An arginine partway along a helix, with small alanines for neighbours, is the landmark of this site on the tryptophan synthase alpha chain from Chloroflexota. It offers a binder a long hydrocarbon stem to lean against and a positively charged tip that can donate hydrogen bonds.

The target sequence is: MNRIDAAFAARPAFMPYFPLGYPTPEISVDVIEALAKNGADLIEVGVPFSDPLADGPVIQRATQIALQNGMTVARALAAVRELRARGVTIPLVLMSYYNPLMAASRGLPRLALDAAHAGADGFIVPDLPPEEAAEFEAAINPLPQIRMLAPTTPAQRIHTITQNARGFLYLVSLTGVTGARHHLPEGLPDFVARVRAVQTRHGASLALCVGFGISTPEQARAVGQLADGVIVGSACVKTVGEAPDPARAAGAFARAFKAAIADLTGL

The binder is a nanobody, which starts as: QLQLVESGGGLVQAGGSMRLSCAASGSNIFDIMGWHRQAPGKQRELVAAIILSYPVYDDSVKGRFTISRDNTKNTVYLQMNSLKVEDTAVYYCARRGVHSRAGFDYWGQGTQVTVSS

The two are predicted to dock like this:
Amino acid sequence: MNRIDAAFAARPAFMPYFPLGYPTPEISVDVIEALAKNGADLIEVGVPFSDPLADGPVIQRATQIALQNGMTVARALAAVRELRARGVTIPLVLMSYYNPLMAASRGLPRLALDAAHAGADGFIVPDLPPEEAAEFEAAINPLPQIRMLAPTTPAQRIHTITQNARGFLYLVSLTGVTGARHHLPEGLPDFVARVRAVQTRHGASLALCVGFGISTPEQARAVGQLADGVIVGSACVKTVGEAPDPARAAGAFARAFKAAIADLTGL
Amino acid sequence: QLQLVESGGGLVQAGGSMRLSCAASGSNIFDIMGWHRQAPGKQRELVAAIILSYPVYDDSVKGRFTISRDNTKNTVYLQMNSLKVEDTAVYYCARRGVHSRAGFDYWGQGTQVTVSS
Repeated sequence: MNRIDAAFAARPAFMPYFPLGYPTPEISVDVIEALAKNGADLIEVGVPFSDPLADGPVIQRATQIALQNGMTVARALAAVRELRARGVTIPLVLMSYYNPLMAASRGLPRLALDAAHAGADGFIVPDLPPEEAAEFEAAINPLPQIRMLAPTTPAQRIHTITQNARGFLYLVSLTGVTGARHHLPEGLPDFVARVRAVQTRHGASLALCVGFGISTPEQARAVGQLADGVIVGSACVKTVGEAPDPARAAGAFARAFKAAIADLTGL
Repeated sequence: QLQLVESGGGLVQAGGSMRLSCAASGSNIFDIMGWHRQAPGKQRELVAAIILSYPVYDDSVKGRFTISRDNTKNTVYLQMNSLKVEDTAVYYCARRGVHSRAGFDYWGQGTQVTVSS
């Protein structure tokens, strides 16, 4: 049983995102360690890239700083290795765009070996859809590429994307959707239900994780009532990265978000 | 605590209609609610399921059966039209918890549906 499957043994999971190299390479490792040790069930570890295709302004600024600090794919893998040496045992999933992975490695098989040896558990590659991913997925096997779904994804494509998917499914928004403090984001229940209906028709049960509409512990709780994982990106980067003591803030952030969803386990 | 109580089964002639009800006290509105059936000598099979307002149907019943849910009454319905002799089975209401990895994890006692020719 891989680390990702083990992390979803108890649902919902708290899954923060944080970019390596921001505010500094050393602090980013301290932050990720603090998140892991204070309640995170899986961490999306950002590998910086200069083209902010899907990122909002908070993550874009953090990424620019990380690049100025010299972060590369190779240094990101070294940071993952350091986190494992510090006793981080939860899944660490690399989030990167495709071109840096292709350009920074000496071929995809070498990238896969280096990532596995460092202790990474998989990849999220937002600009690589499943129908274009055969070469990449073959090269990184047995590490999964996490597949993504958007509210606009047609029903037949939901089936294609979810067939043979591994790890978890990442439900994303198109842009800028936030809910009221205590309400689910508009359209989220219907989106989750549509994907679960496809899963149910085909006997699939992979965890569905939501990566939008979550800025507060209350919103994380609301989302956790219907999703298997709650992914917190911009709010984590802003609150933690801008704090005077980012590692201490990361610990407090993780405790608050985990506490908000802890009693939902076993719904 | 969750309880599932089926009603509405019985004897009906082929081509007829029947409506099953499942009182699902204690269910969460985000749970997947479903109907399964088991004919004599056969394995239990999913007939229909509903998640919020999104139904799922087995191909053998698509177009003939309609699943619906009344959240104010915590009740799930299966409207069965154009019934065939091969629809004869014990029909079970079932729930899959929103976070369940194990599929449907709560089952009613079942209600018999018999379709005569």

All structures and binding effects described here are computed predictions, and none is an experimental measurement. Numbering runs sequentially along each chain and follows no antibody scheme.

The landmark is target Arg196. At the start, the nanobody's second binding loop, CDR2, lies along its helix, while CDR1 meets target Gln225 and Leu226 and CDR3 reaches across to target Arg11 and Pro12. Each variant is made from, and compared with, the best design so far, called the parent.

Is predicted binding up, down or flat after changing binder Ala49 to Leu? Up. The CDR2 alanine only grazes target Thr200, and the leucine finds no consistent partner. Nearby, binder Tyr54 gains a hydrogen bond to target Asp190 and contact with Ala197, and the backbone of binder Pro55 bonds to target Arg201. That arginine loses its salt bridge to binder Asp59 but also escapes the like charge of binder Lys62, while binder His99 loses a bond to target Ala227. The benefit may come indirectly, from the loop settling differently. Leu49 is kept.

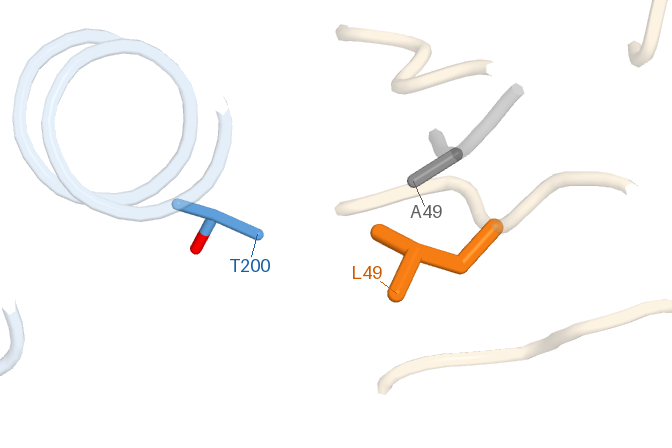
Binder Ala49 to Leu beside target Thr200, with the old side chain in gray, the new one in orange and the target in blue. Dashes in these pictures mark polar contacts in a single prediction; the text goes by what most predictions agree on, which may be fewer bonds.

Does changing binder Phe30 to Tyr together with Ala102 to Ser raise, lower or preserve modelled binding? It raises it. In CDR1, the tyrosine keeps the phenylalanine's contacts with target Pro189, Gln225 and Leu226, though not Leu184. Position 102, in CDR3, has no lasting contact either way. A ring with a polar tip may suit this partly polar patch, but neither substitution can be credited alone. Both pass into the parent.

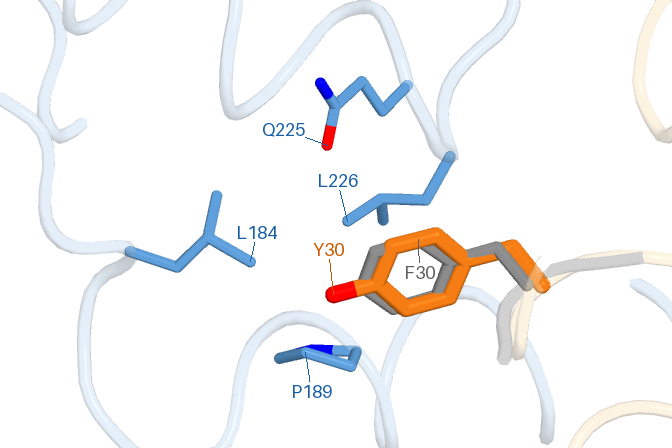
Binder Phe30 to Tyr among target Leu184, Pro189, Gln225 and Leu226.

Is the predicted effect of binder His99 to Val on affinity positive, negative or null? Strongly negative. This CDR3 histidine rests against target Arg11, Pro12 and the end of the target chain, and hydrogen-bonds to the backbone of target Gly224. With valine, the binder cannot be placed reliably, so there are no new contacts to read. A short, nonpolar branch presumably cannot replace the ring and its bond.

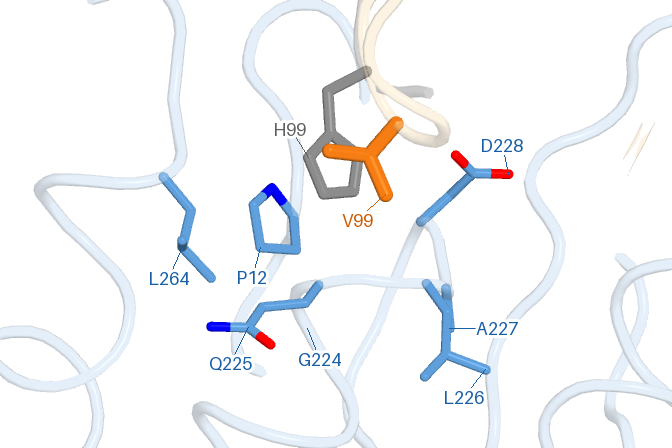
Binder His99 to Val, with target Pro12, Gly224 through Asp228, and Leu264.

How does a variant changing binder His99 to Arg stack up against the parent on computed binding? Far behind it. The arginine hydrogen-bonds to the target backbone at Arg11 and Leu264 as well as Gly224, and the backbone of binder Val98 gains a bond to target Arg196. However, the histidine's backbone link to target Leu267 goes, and binder Tyr30 leaves target Gln225. The extra bonds may not repay the cost of fitting a long, positive side chain beside target Arg11.

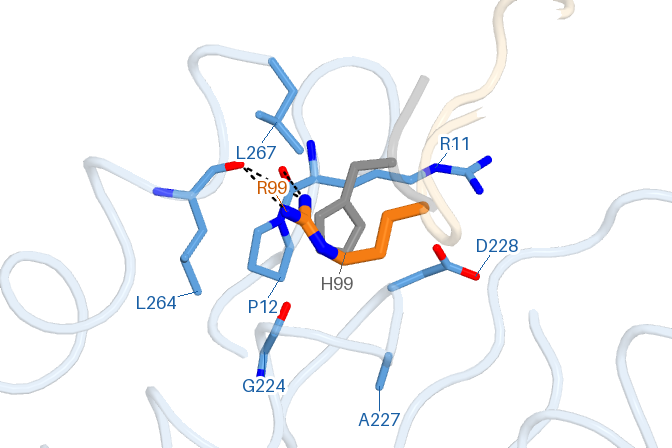
Binder His99 to Arg, with target residues including Arg11, Pro12, Gly224 and Leu264.

Is binder Ile32 to Arg expected to strengthen binding? No, predicted binding gets much weaker. The CDR1 isoleucine just brushes target Arg196, and the variant yields no trustworthy bound arrangement. Bringing one arginine up to another plausibly causes repulsion and crowding, so even a light contact can restrict what a position accepts.

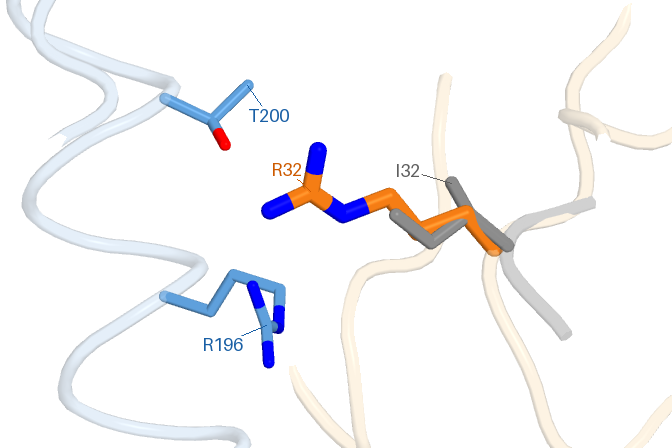
Binder Ile32 to Arg, overlaid on the parent's pose, near target Arg196 and Thr200.

If you tried Tyr30 to Trp in the binder, what would you anticipate? The prediction is a steep decline in binding. Tryptophan retains the tyrosine's contacts with target Pro189, Gln225 and Leu226 and adds Leu184, so the contacts do not explain the loss. The larger ring may simply fit less comfortably.

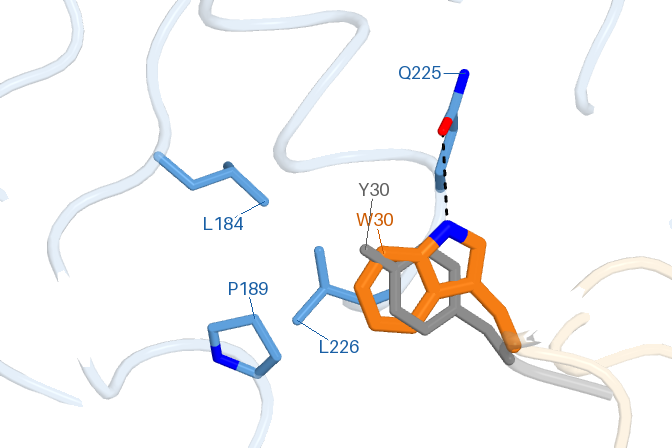
Binder Tyr30 to Trp among target Leu184, Pro189, Gln225 and Leu226.

Up, down or flat: where does modelled binding go with binder Gly97 to Met? Down, by a wide margin. Both residues only skim target Leu267, and binder His99 even gains a hydrogen bond to the backbone of target Ala227. Nothing there accounts for the drop. Glycine allows backbone shapes that other residues resist, and CDR3 may need one.

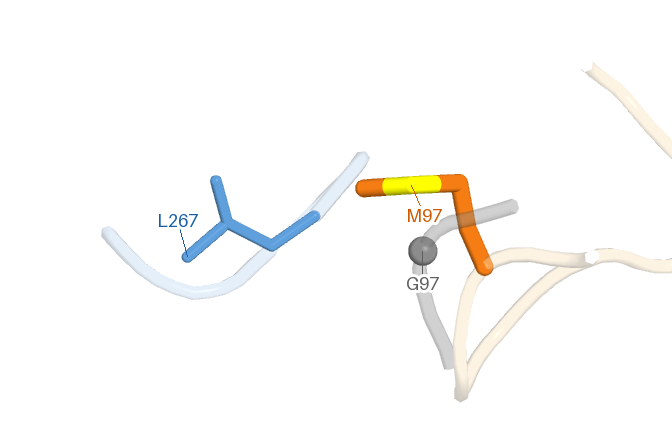
Binder Gly97 to Met beside target Leu267.

Does binder Leu52 to Ile raise, lower or preserve predicted binding? It lowers it sharply. Both CDR2 side chains lie against target Pro189 and Ala193, leaving no lost contact to blame. Isoleucine branches closer to the backbone, which could spoil a close fit to the helix or strain the loop.

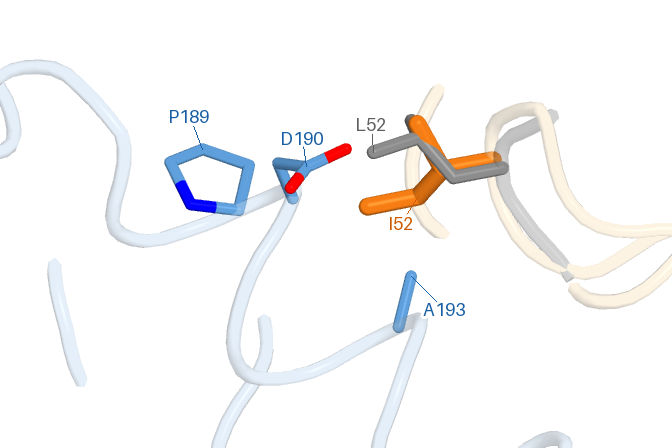
Binder Leu52 to Ile next to target Pro189, Asp190 and Ala193.

Is the computed effect of binder Ile51 to Val on affinity positive, negative or null? Positive. Valine is one carbon smaller yet still touches target Ala193, Arg196 and Ala197. Around it, binder Ile32, Leu46 and Leu49 settle against target Arg196, Arg201 and Ala197 respectively, while binder Tyr54 gives up target Ala193 and Asp190, hydrogen bond included. The smaller side chain probably lets its neighbours approach the helix more closely. Val51 joins the parent.

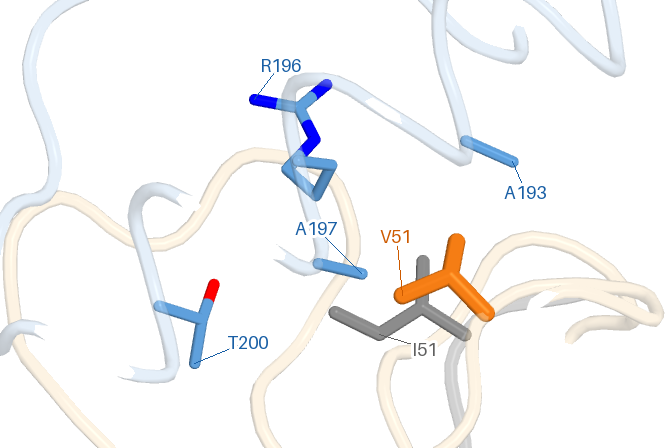
Binder Ile51 to Val facing target Ala193, Arg196, Ala197 and Thr200.

How does binder Tyr30 to Met compare with this new parent on predicted binding? It falls behind. Methionine keeps target Leu226 but trades Gln225 for Val192 and Ala193. Elsewhere, binder Arg96 loses its hydrogen bond to target Thr200, and binder Arg101 replaces it near the like charge of target Arg11. A flexible chain may seat the binder less well than a ring of moderate size.

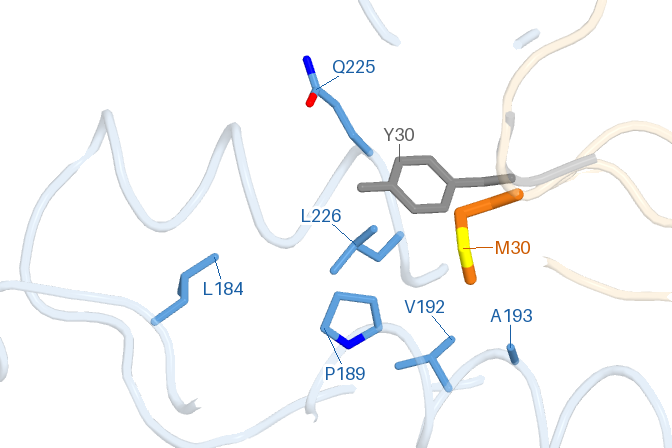
Binder Tyr30 to Met, with target residues including Val192, Ala193, Gln225 and Leu226.

Does binder Leu49 to His strengthen modelled binding? No, it weakens it greatly. In the current parent, the leucine nestles against target Ala197, Thr200 and Arg201. Histidine hydrogen-bonds to Thr200 but lets go of the others, and target Arg201 also loses its contact with binder Leu46 and its salt bridge to binder Asp58. The new polar bond appears a poor exchange for broad nonpolar coverage.

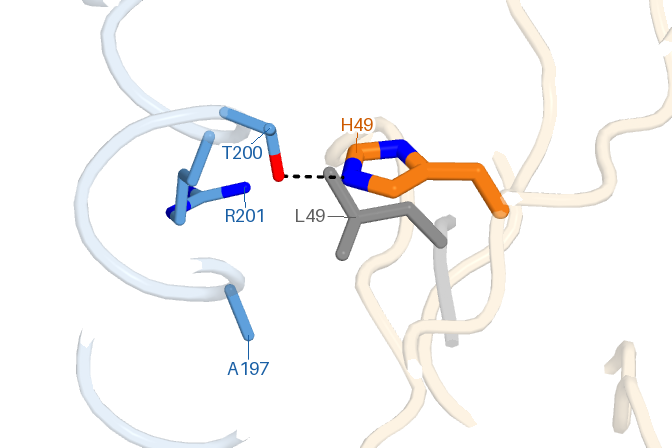
Binder Leu49 to His beside target Ala197, Thr200 and Arg201.

What would you expect from changing binder Val98 to Pro? A decline in predicted binding. The backbone hydrogen bond to target Arg196 survives, but the side chain leaves target Leu226 for Leu267, which binder His99 now touches too. Losing Leu226, or constraining CDR3 with proline's ring, could be the cost.

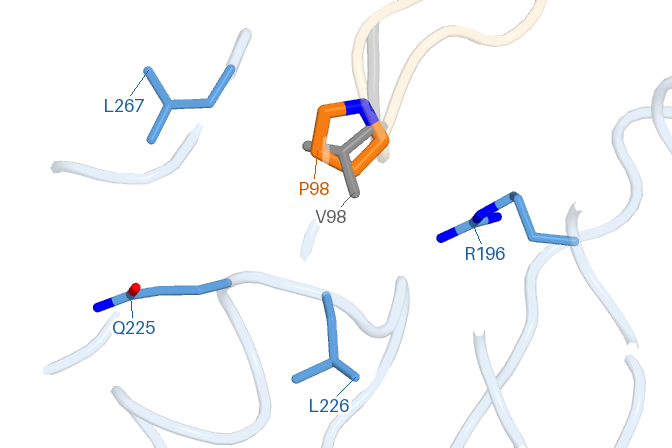
Binder Val98 to Pro among target Arg196, Gln225, Leu226 and Leu267.

Is computed binding up, down or flat after binder Leu49 to Ile? Down. Isoleucine holds on to target Thr200 and Arg201 but misses Ala197. Leucine, with its branch farther out, seems better shaped to span this stretch of helix. Staying nonpolar may be why isoleucine costs less than histidine.

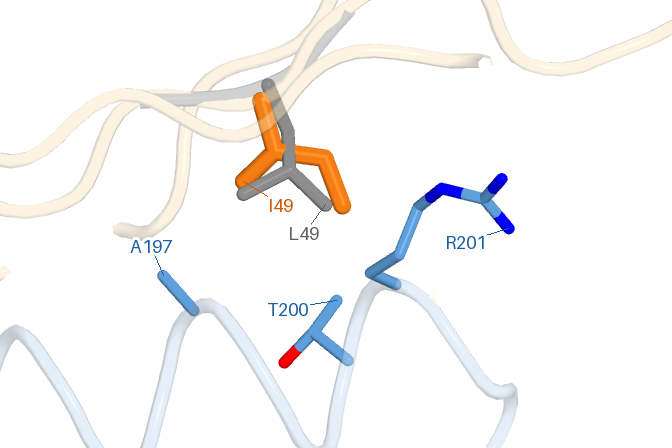
Binder Leu49 to Ile beside target Ala197, Thr200 and Arg201.

Does binder Arg96 to Asn raise, lower or preserve expected binding? It lowers it considerably. Although this CDR3 arginine sits near the positive charges of target Arg11 and Arg196, it hydrogen-bonds to target Thr200 and leans on Ser205. Asparagine hardly reaches Thr200, and binder Val51, His99 and Arg101 lose their links to target Arg196, Asp228 and Ser205 respectively. The arginine's reach apparently outweighs any repulsion.

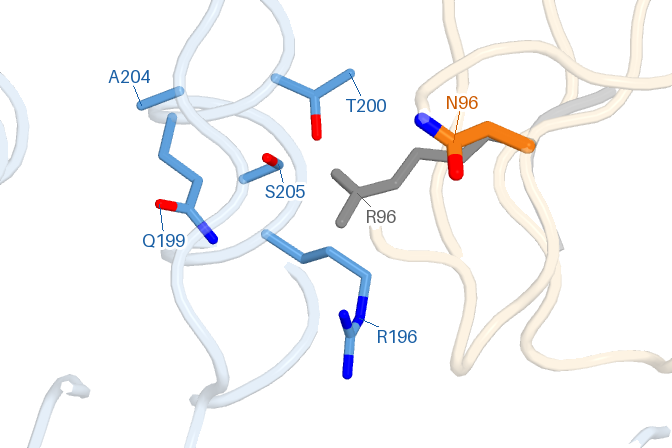
Binder Arg96 to Asn, with target Arg196, Gln199, Thr200, Ala204 and Ser205.

Is the effect of binder Val98 to Met on predicted affinity positive, negative or null? Markedly negative. Methionine retains the backbone bond to target Arg196 and the contact with Leu226, and extends to target Gln225, which binder Tyr30 no longer touches. Other changes look helpful, including a hydrogen bond from binder His99 to target Asp228, so the contacts give no clear answer. The longer side chain may intrude on the tyrosine's space.

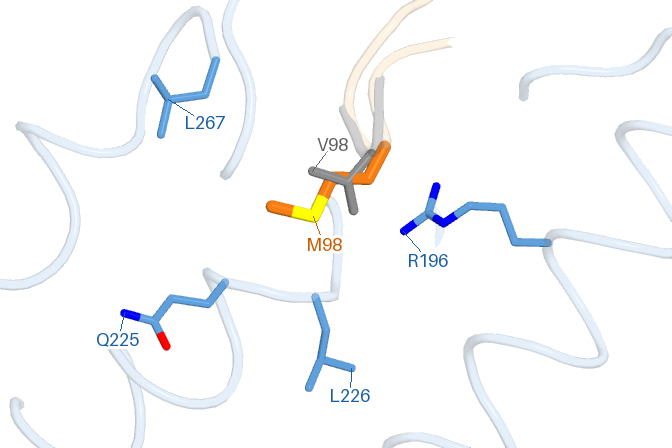
Binder Val98 to Met among target Arg196, Gln225, Leu226 and Leu267.

The best design overall carries Phe30 to Tyr, Ala49 to Leu, Ile51 to Val and Ala102 to Ser. It is predicted to bind far better than the start, and its interface is modelled with confidence.

Its sequence is: QLQLVESGGGLVQAGGSMRLSCAASGSNIYDIMGWHRQAPGKQRELVALIVLSYPVYDDSVKGRFTISRDNTKNTVYLQMNSLKVEDTAVYYCARRGVHSRSGFDYWGQGTQVTVSS

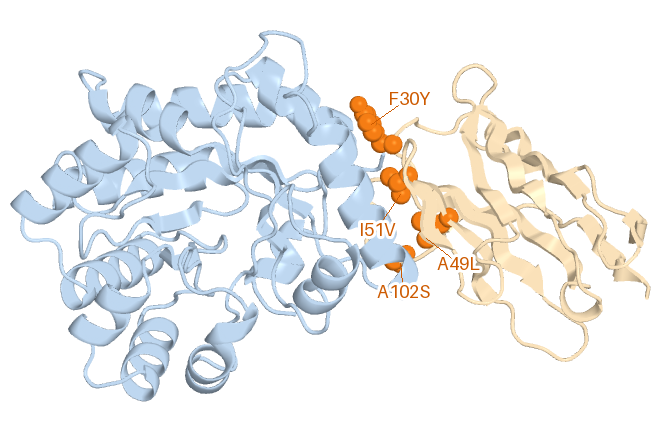
The whole final complex, with the target in pale blue, the binder in pale orange and side chains that differ from the start as orange spheres.

Along the target helix from Pro189 to Arg201, the predictions favor nonpolar binder side chains of quite specific shape: leucine at 49, a compact valine at 51 and leucine at 52. Binder Ile32, Leu46, Tyr54 and Val56 extend that surface, and binder Asp58 forms a salt bridge with target Arg201. Against target Gln225 and Leu226, they favor tyrosine at binder position 30, although its advantage over phenylalanine is seen only alongside Ser102. In CDR3, they favor a long arginine at 96 to reach target Thr200, glycine at 97, a small valine at 98 against target Leu226, and histidine at 99 to bond with the target backbone.

The substitutions to avoid in the binder, by these predictions, are extra bulk at 30, 97 or 98, a flexible methionine at 30, proline at 98, arginine at 32 or 99, and shorter side chains at 96 or 99. On the helix, a polar ring at binder position 49 is disfavored, and so is a change as modest as leucine to isoleucine at 49 or 52.